User: The target is a fibronectin type-III domain of Protein sevenless from Drosophila melanogaster.

Target sequence: APVIEHLMGLDDSHLAVHWHPGRFTNGPIEGYRLRLSSSEGNATSEQLVPAGRGSYIFSQLQAGTNYTLALSMINKQGEGPVAKGFVQTHSARN

Starting minibinder: LSKYQRKYYRIVIKMYVVFEKAIKIVEGKSDKGMNLLFKLNNDFVVKKVFGGKGFSKKIVEKLIKEVEKYEKEVEKIVEKYGN

Predicted structure:
Amino acid sequence: APVIEHLMGLDDSHLAVHWHPGRFTNGPIEGYRLRLSSSEGNATSEQLVPAGRGSYIFSQLQAGTNYTLALSMINKQGEGPVAKGFVQTHSARN
Amino acid sequence: LSKYQRKYYRIVIKMYVVFEKAIKIVEGKSDKGMNLLFKLNNDFVVKKVFGGKGFSKKIVEKLIKEVEKYEKEVEKIVEKYGN
Repeated sequence: APVIEHLMGLDDSHLAVHWHPGRFTNGPIEGYRLRLSSSEGNATSEQLVPAGRGSYIFSQLQAGTNYTLALSMINKQGEGPVAKGFVQTHSARN
Repeated sequence: LSKYQRKYYRIVIKMYVVFEKAIKIVEGKSDKGMNLLFKLNNDFVVKKVFGGKGFSKKIVEKLIKEVEKYEKEVEKIVEKYGN
């Protein structure tokens, strides 16, 4: 599975993640799947990014909201094991 | 959050906006250009965004200068590989 190095809220509508592929991979990496979901709004988004990318920013998110990130590698065999991270956007300012 | 912490994060967001715009211009046009953008962004994030500690005025001022350098490098890649 990929390793999430940092997952943090930047403001009330942005979250950033930084990751690397981890120590062991099963063949060449074709890309990553990033799924960001919130149980409060039942919102889910999915992003597919190419191999070589190790950071991503999510925008237009809801303030003060808990999100779960599910991150997996994609190769010829399909989707690998999922790394999960938990993070909250900042509260809206007054 | 302190005013310096908020400013730090705003600068980081700007960096990502610049990067995403560049990706949209280069994608589909040059695999080499895309890989250069990825490496530049990964290196910058590891070394300059997540590599430091704290949110002092001095740290924010350094980040502004580093993001300016980053933006110039991104622009060079886009100019070379975006057409």

Advisor: All structures and outcomes here are computed predictions, with no binding measurements behind them.

User: Binder Glu20 forms a salt bridge with target Arg53. Is predicted binding worse or better with Glu20 to Ala?

Advisor: Far worse. The variant has no reliable modelled pose. Alanine cannot pair with arginine's positive charge, so the salt bridge probably anchors the binder's first helix.

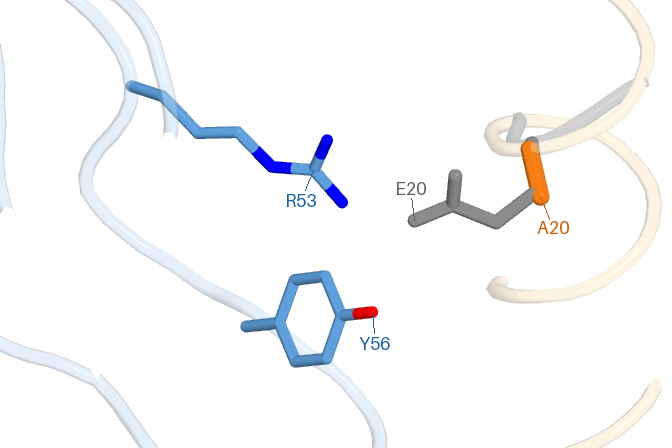
Glu20 to Ala, overlaid on the earlier pose, with the old side chain gray, the new one orange, and target Arg53 and Tyr56 blue. These views use one predicted model apiece and draw its polar contacts as dashes; the description keeps to bonds found in a majority of the models.

User: Binder Tyr16 lies against target Ser55, Tyr56 and Ile57. For predicted binding, is Tyr16 to Ile an upgrade or a downgrade?

Advisor: Neither; a sideways move. Isoleucine keeps only Ile57, but contacts shift elsewhere and may compensate.

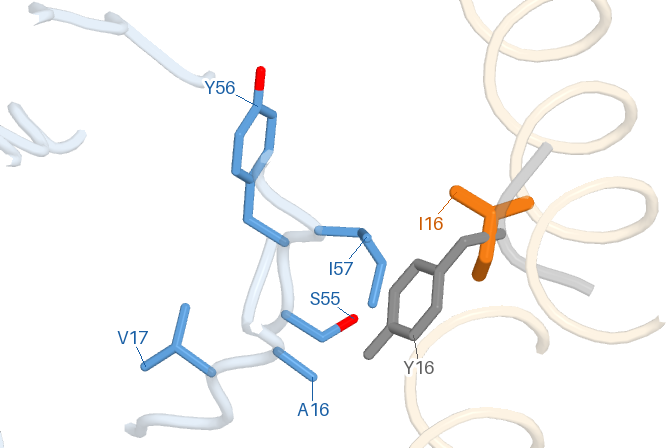
Tyr16 to Ile, with target Ser55, Tyr56 and Ile57.

User: Binder Phe19 grazes target Arg53, while Phe50 meets target His6, Met8 and His18. Tell me what Phe19 to Asn plus Phe50 to Tyr does to affinity.

Advisor: It lowers predicted affinity sharply. No dependable pose emerges, so contacts cannot explain why. Burying tyrosine's hydroxyl may be costly, but either substitution could be responsible.

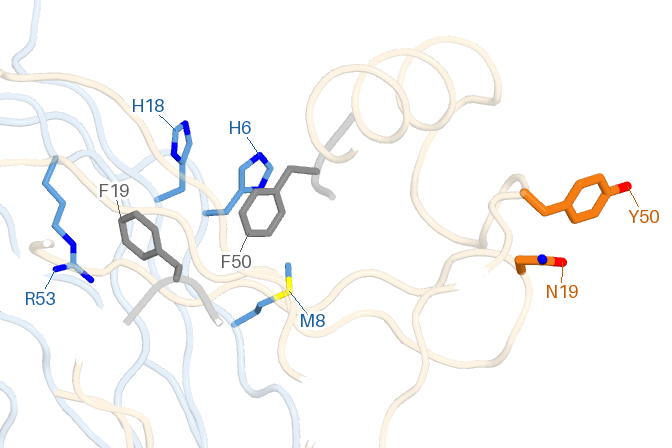
Phe19 to Asn and Phe50 to Tyr, overlaid on the earlier pose, with target His6, Met8, His18 and Arg53.

User: Is predicted binding worse or better with binder Phe19 to Ile, replacing the ring that skims target Arg53?

Advisor: Neither; about the same. Isoleucine makes no lasting target contact, suggesting that the ring contributes little.

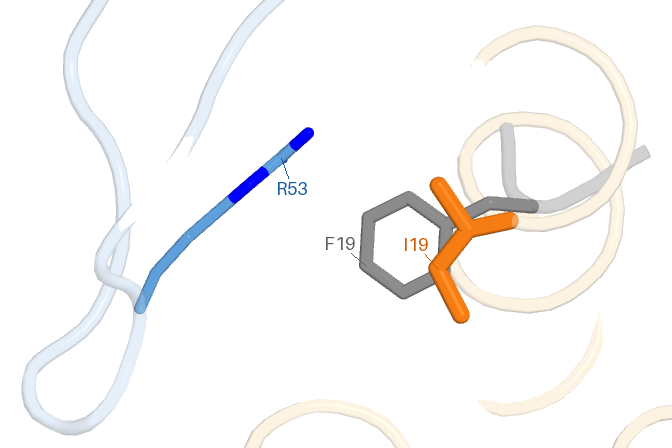
Phe19 to Ile, with target Arg53.

User: Binder Asn42, on the second helix, hydrogen-bonds to the target backbone at Gly52 and Gly54. Is Asn42 to Asp an upgrade or a downgrade?

Advisor: A predicted upgrade, and it becomes the running best. Aspartate gives up target Gly52, keeps Gly54, and bonds to both the backbone and side chain of Ser55. Binder Tyr16 also gains hydrogen bonds to target Arg53 and the Ile57 backbone. This network probably outweighs some packing lost by binder Tyr9 and Ile13.

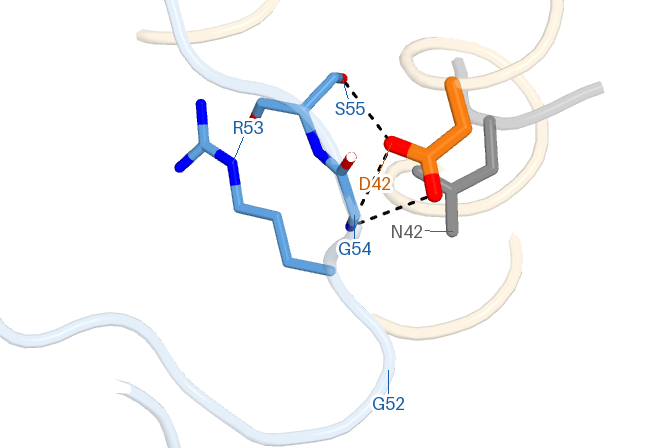
Asn42 to Asp, with target Gly52, Gly54 and Ser55.

User: Binder Phe38 rests on target Pro50, Gly52 and Arg53. Tell me what Phe38 to Tyr does to affinity.

Advisor: It leaves predicted affinity about level. Tyrosine covers the same residues, and its hydroxyl apparently adds nothing.

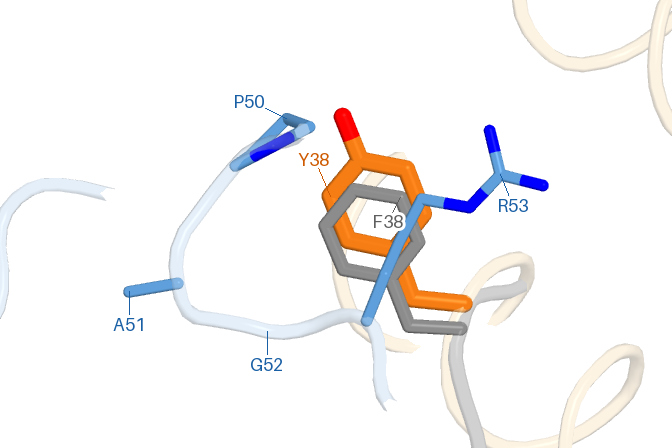
Phe38 to Tyr, with target Pro50, Gly52 and Arg53.

User: Binder Arg6 touches target Arg93, another positive charge. Is predicted binding worse or better with Arg6 to Ser?

Advisor: Neither; essentially unchanged. Serine has no steady partner, so relief from repulsion may offset the lost packing.

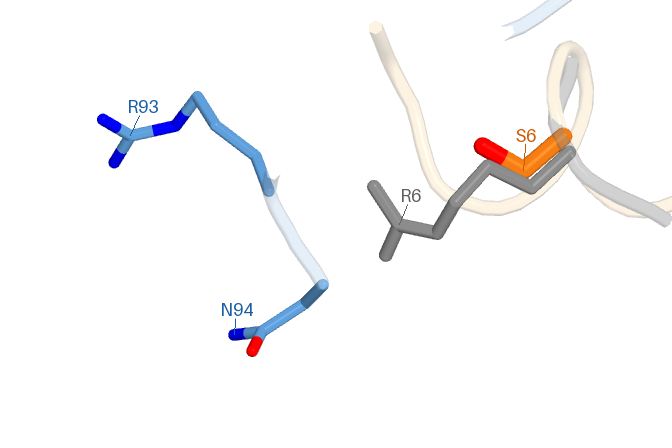
Arg6 to Ser, with target Arg93 and Asn94.

User: Binder Ile13 contacts target His14, and Phe38 covers target Pro50, Gly52 and Arg53. Is Ile13 to Leu plus Phe38 to Gln an upgrade or a downgrade?

Advisor: Neither, as modelled. Leucine keeps His14 and adds target Ile57, while glutamine retains only Pro50. The effects may be small or may cancel.

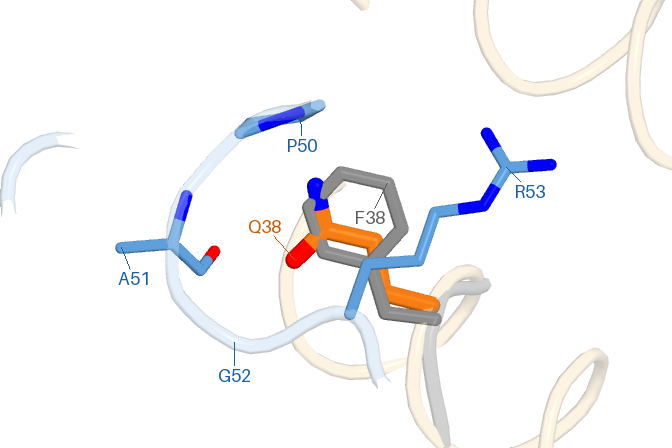
Phe38 to Gln, with target Pro50, Gly52 and Arg53.

User: Binder Tyr16 engages target Arg53, Tyr56 and Ile57, while Asp42 bonds to target Gly54 and Ser55. Tell me what Tyr16 to Arg plus Asp42 to Asn does to affinity.

Advisor: Predicted affinity stays about the same, so the running best keeps Asp42. Arginine bonds to the target's Ile57 backbone and Ser59. Asparagine here retains the Ser55 bonds, hinting that they matter more than the charge, though arginine could be masking a loss.

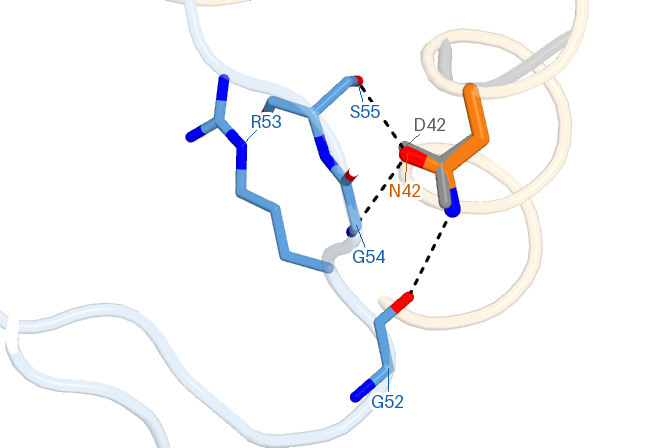
Asp42 to Asn, with target Gly52, Gly54 and Ser55.

User: Binder Ile11 has no regular target contact. Is predicted binding worse or better with Ile11 to Glu?

Advisor: Neither. Glutamate also stays clear of the target, which probably explains why its charge is tolerated.

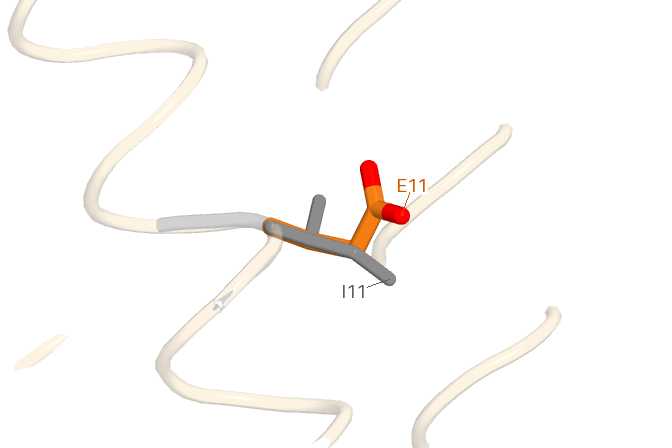
Ile11 to Glu, with no target residue near enough to draw.

User: Binder Arg6 sits against target Arg93, and Val46 against target His18. Is Arg6 to Tyr plus Val46 to Gln an upgrade or a downgrade?

Advisor: A predicted downgrade. Tyrosine loses Arg93, and glutamine keeps His18. The pose shifts, gaining a salt bridge from binder Arg10 to target Asp11 but breaking hydrogen bonds from binder Tyr16 and Asp42. A longer, polar residue may fit position 46 poorly, though neither substitution is isolated.

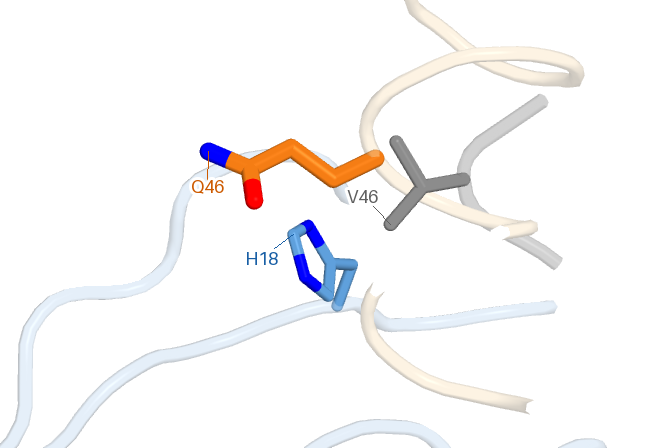
Val46 to Gln, with target His18.

User: Binder Phe38 lies over target Pro50, Gly52 and Arg53, while the binder's own loop residue Gly54 has no steady contact. Tell me what Phe38 to Glu plus Gly54 to Glu does to affinity.

Advisor: It leaves computed affinity roughly unchanged. Glu38 still touches Pro50 and Arg53, and Glu54 finds no partner. Position 38 apparently needs no ring.

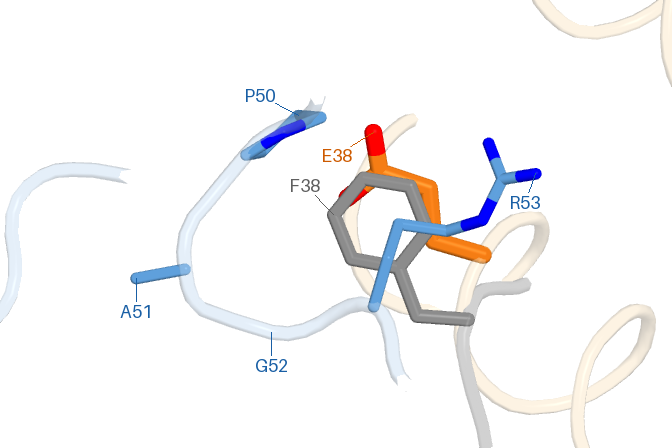
Phe38 to Glu, with target Pro50, Gly52 and Arg53.

User: At that same target patch, is predicted binding worse or better with binder Phe38 to Leu?

Advisor: Neither; about the same. Leucine reaches Pro50, Gly52 and Arg53 too, so a smaller hydrophobic side chain seems sufficient.

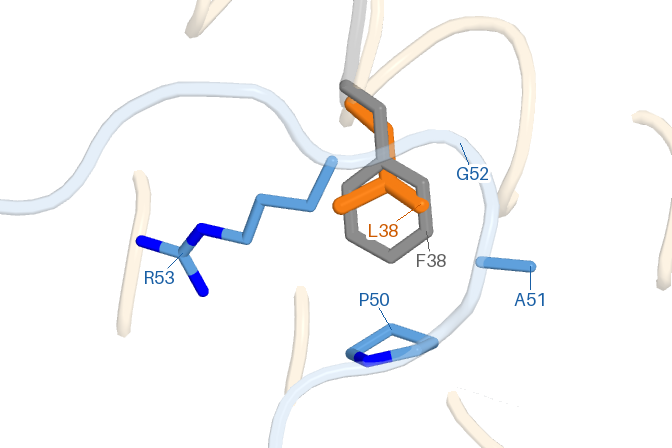
Phe38 to Leu, with target Pro50, Gly52 and Arg53.

User: The binder's Asn35, on the second helix, and its Gly52, in a loop, both lack steady target contacts. Is Asn35 to Gln plus Gly52 to Gln an upgrade or a downgrade?

Advisor: A predicted upgrade, and both join the running best. Gln35 hydrogen-bonds to the backbone of target Ala51, while binder Gln52 remains unengaged. The extra reach at position 35 is a plausible cause, but the loop substitution may also contribute.

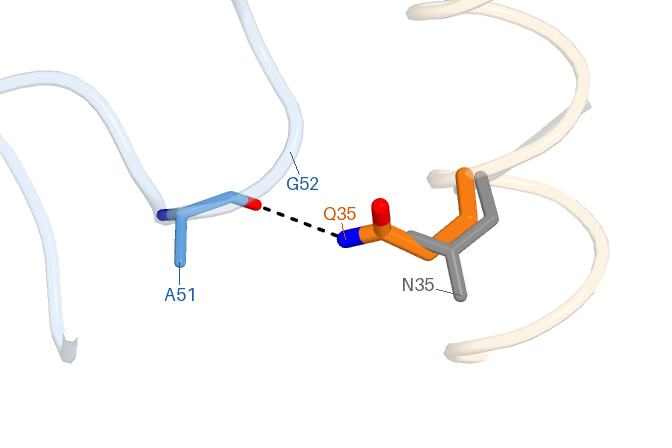
Asn35 to Gln, with target Ala51 and Gly52.

User: Binder Tyr16 meets target Arg53, Tyr56 and Ile57, and Phe50 now spans target His6, Leu7, Met8, Ala16, Val17 and His18. Tell me what Tyr16 to Phe plus Phe50 to Met does to affinity.

Advisor: It lowers predicted affinity. Phe16 keeps its packing but, lacking a hydroxyl, loses the hydrogen bonds to Arg53 and Ile57. Met50 lets go of Leu7 and His18. Either loss could matter.

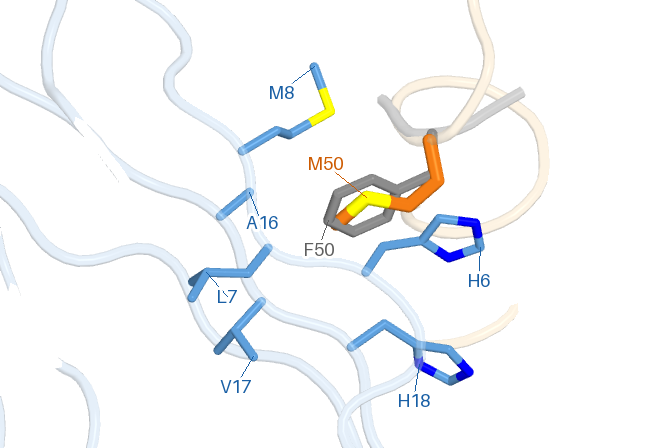
Phe50 to Met, with target His6 through Met8 and Ala16 through His18.

User: Against those same target strands, is predicted binding worse or better with binder Phe50 to Ala alone?

Advisor: Far worse. Alanine touches only target His6, and binder Tyr16 loses target Arg53 and Tyr56. The large ring probably both covers the strands and steadies the wider interface.

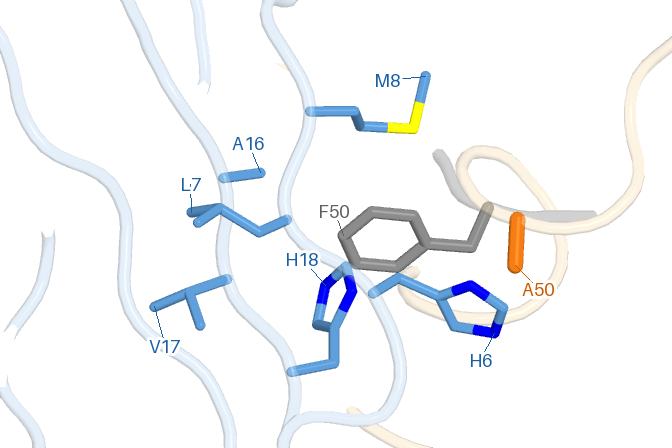
Phe50 to Ala, with target His6 through Met8 and Ala16 through His18.

User: Binder Asn41 only brushes target Arg53 and Ser55. Is Asn41 to Leu an upgrade or a downgrade?

Advisor: A predicted upgrade, carried into the running best. Leucine settles against Ser55, while binder Asp42 gains contact with target His18 and loses its hydrogen bond to target Gly54. A snug nonpolar side chain probably serves better than a loosely engaged amide.

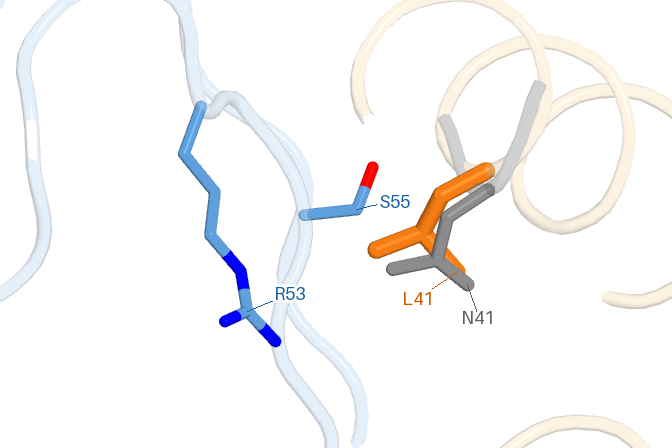
Asn41 to Leu, with target Arg53 and Ser55.

User: Binder Arg6 adjoins target Arg93, and Ile13 touches target His14. Tell me what Arg6 to Glu plus Ile13 to Val does to affinity.

Advisor: It leaves predicted affinity about unchanged. Valine keeps His14, and glutamate scarcely reaches Arg93, which may be why the opposite charge brings no benefit.

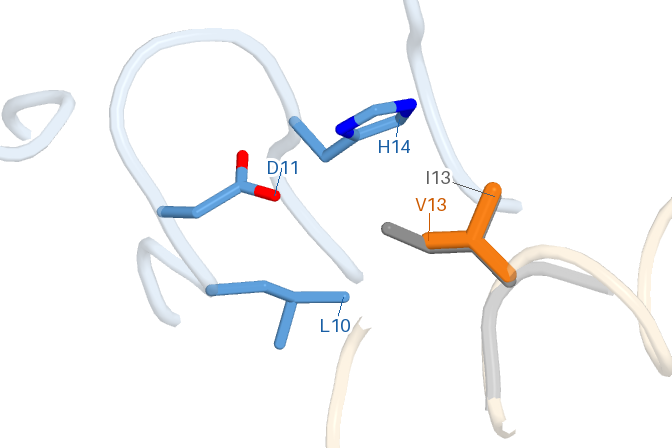
Ile13 to Val, with target Leu10, Asp11 and His14.

User: Binder Tyr9 leans on target Leu10, while Asp42 bonds to target Ser55 and touches His18 and Gly54. Is predicted binding worse or better with Tyr9 to Phe plus Asp42 to Pro?

Advisor: Far worse. Phe9 keeps Leu10 and adds target Met8, but Pro42 only skims His18 and Ser55, and the pose moves. Proline removes the Ser55 bonds and tends to disrupt helices, making it the likelier cause, although the substitutions are not separated.

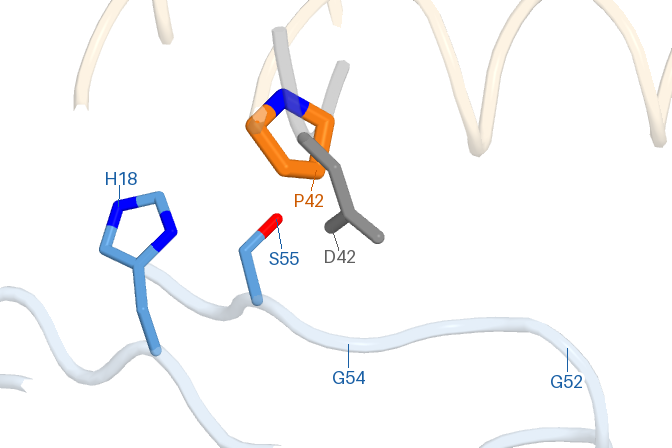
Asp42 to Pro, with target His18, Gly54 and Ser55.

User: Which design is best overall?

Advisor: The variant carrying Asn35 to Gln, Asn41 to Leu, Asn42 to Asp and Gly52 to Gln. It has a confidently modelled interface and is predicted to bind far better than the start.

Its sequence: LSKYQRKYYRIVIKMYVVFEKAIKIVEGKSDKGMQLLFKLLDDFVVKKVFGQKGFSKKIVEKLIKEVEKYEKEVEKIVEKYGN

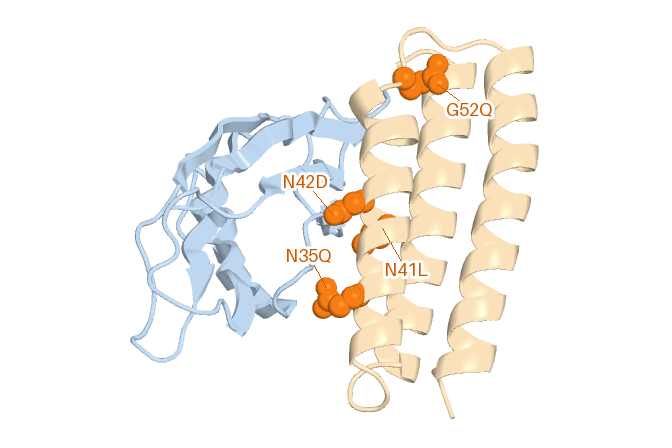
The final complex, with the target pale blue, the binder pale orange, and side chains that differ from the start as orange spheres.

User: What does this target want from a binder?

Advisor: The predictions favor a phenylalanine at binder position 50, covering the target strands around Met8 and His18, and an acidic side chain at 20, paired with target Arg53. At target Ser55, they favor a hydrogen-bond acceptor such as aspartate at 42, beside a nonpolar leucine at 41. Glutamine at 35 reaches the target backbone, though its benefit appears only together with binder Gln52.

Tyrosine at 16 offers packing and hydrogen bonds but is replaceable in some settings. Binder positions 6, 11, 13 and 38 tolerate change, and 19 accepts isoleucine.

The predictions argue against alanine at 20 or 50. Less certainly, because the evidence comes from paired substitutions, they also disfavor proline at 42, glutamine at 46, and tyrosine or methionine at 50.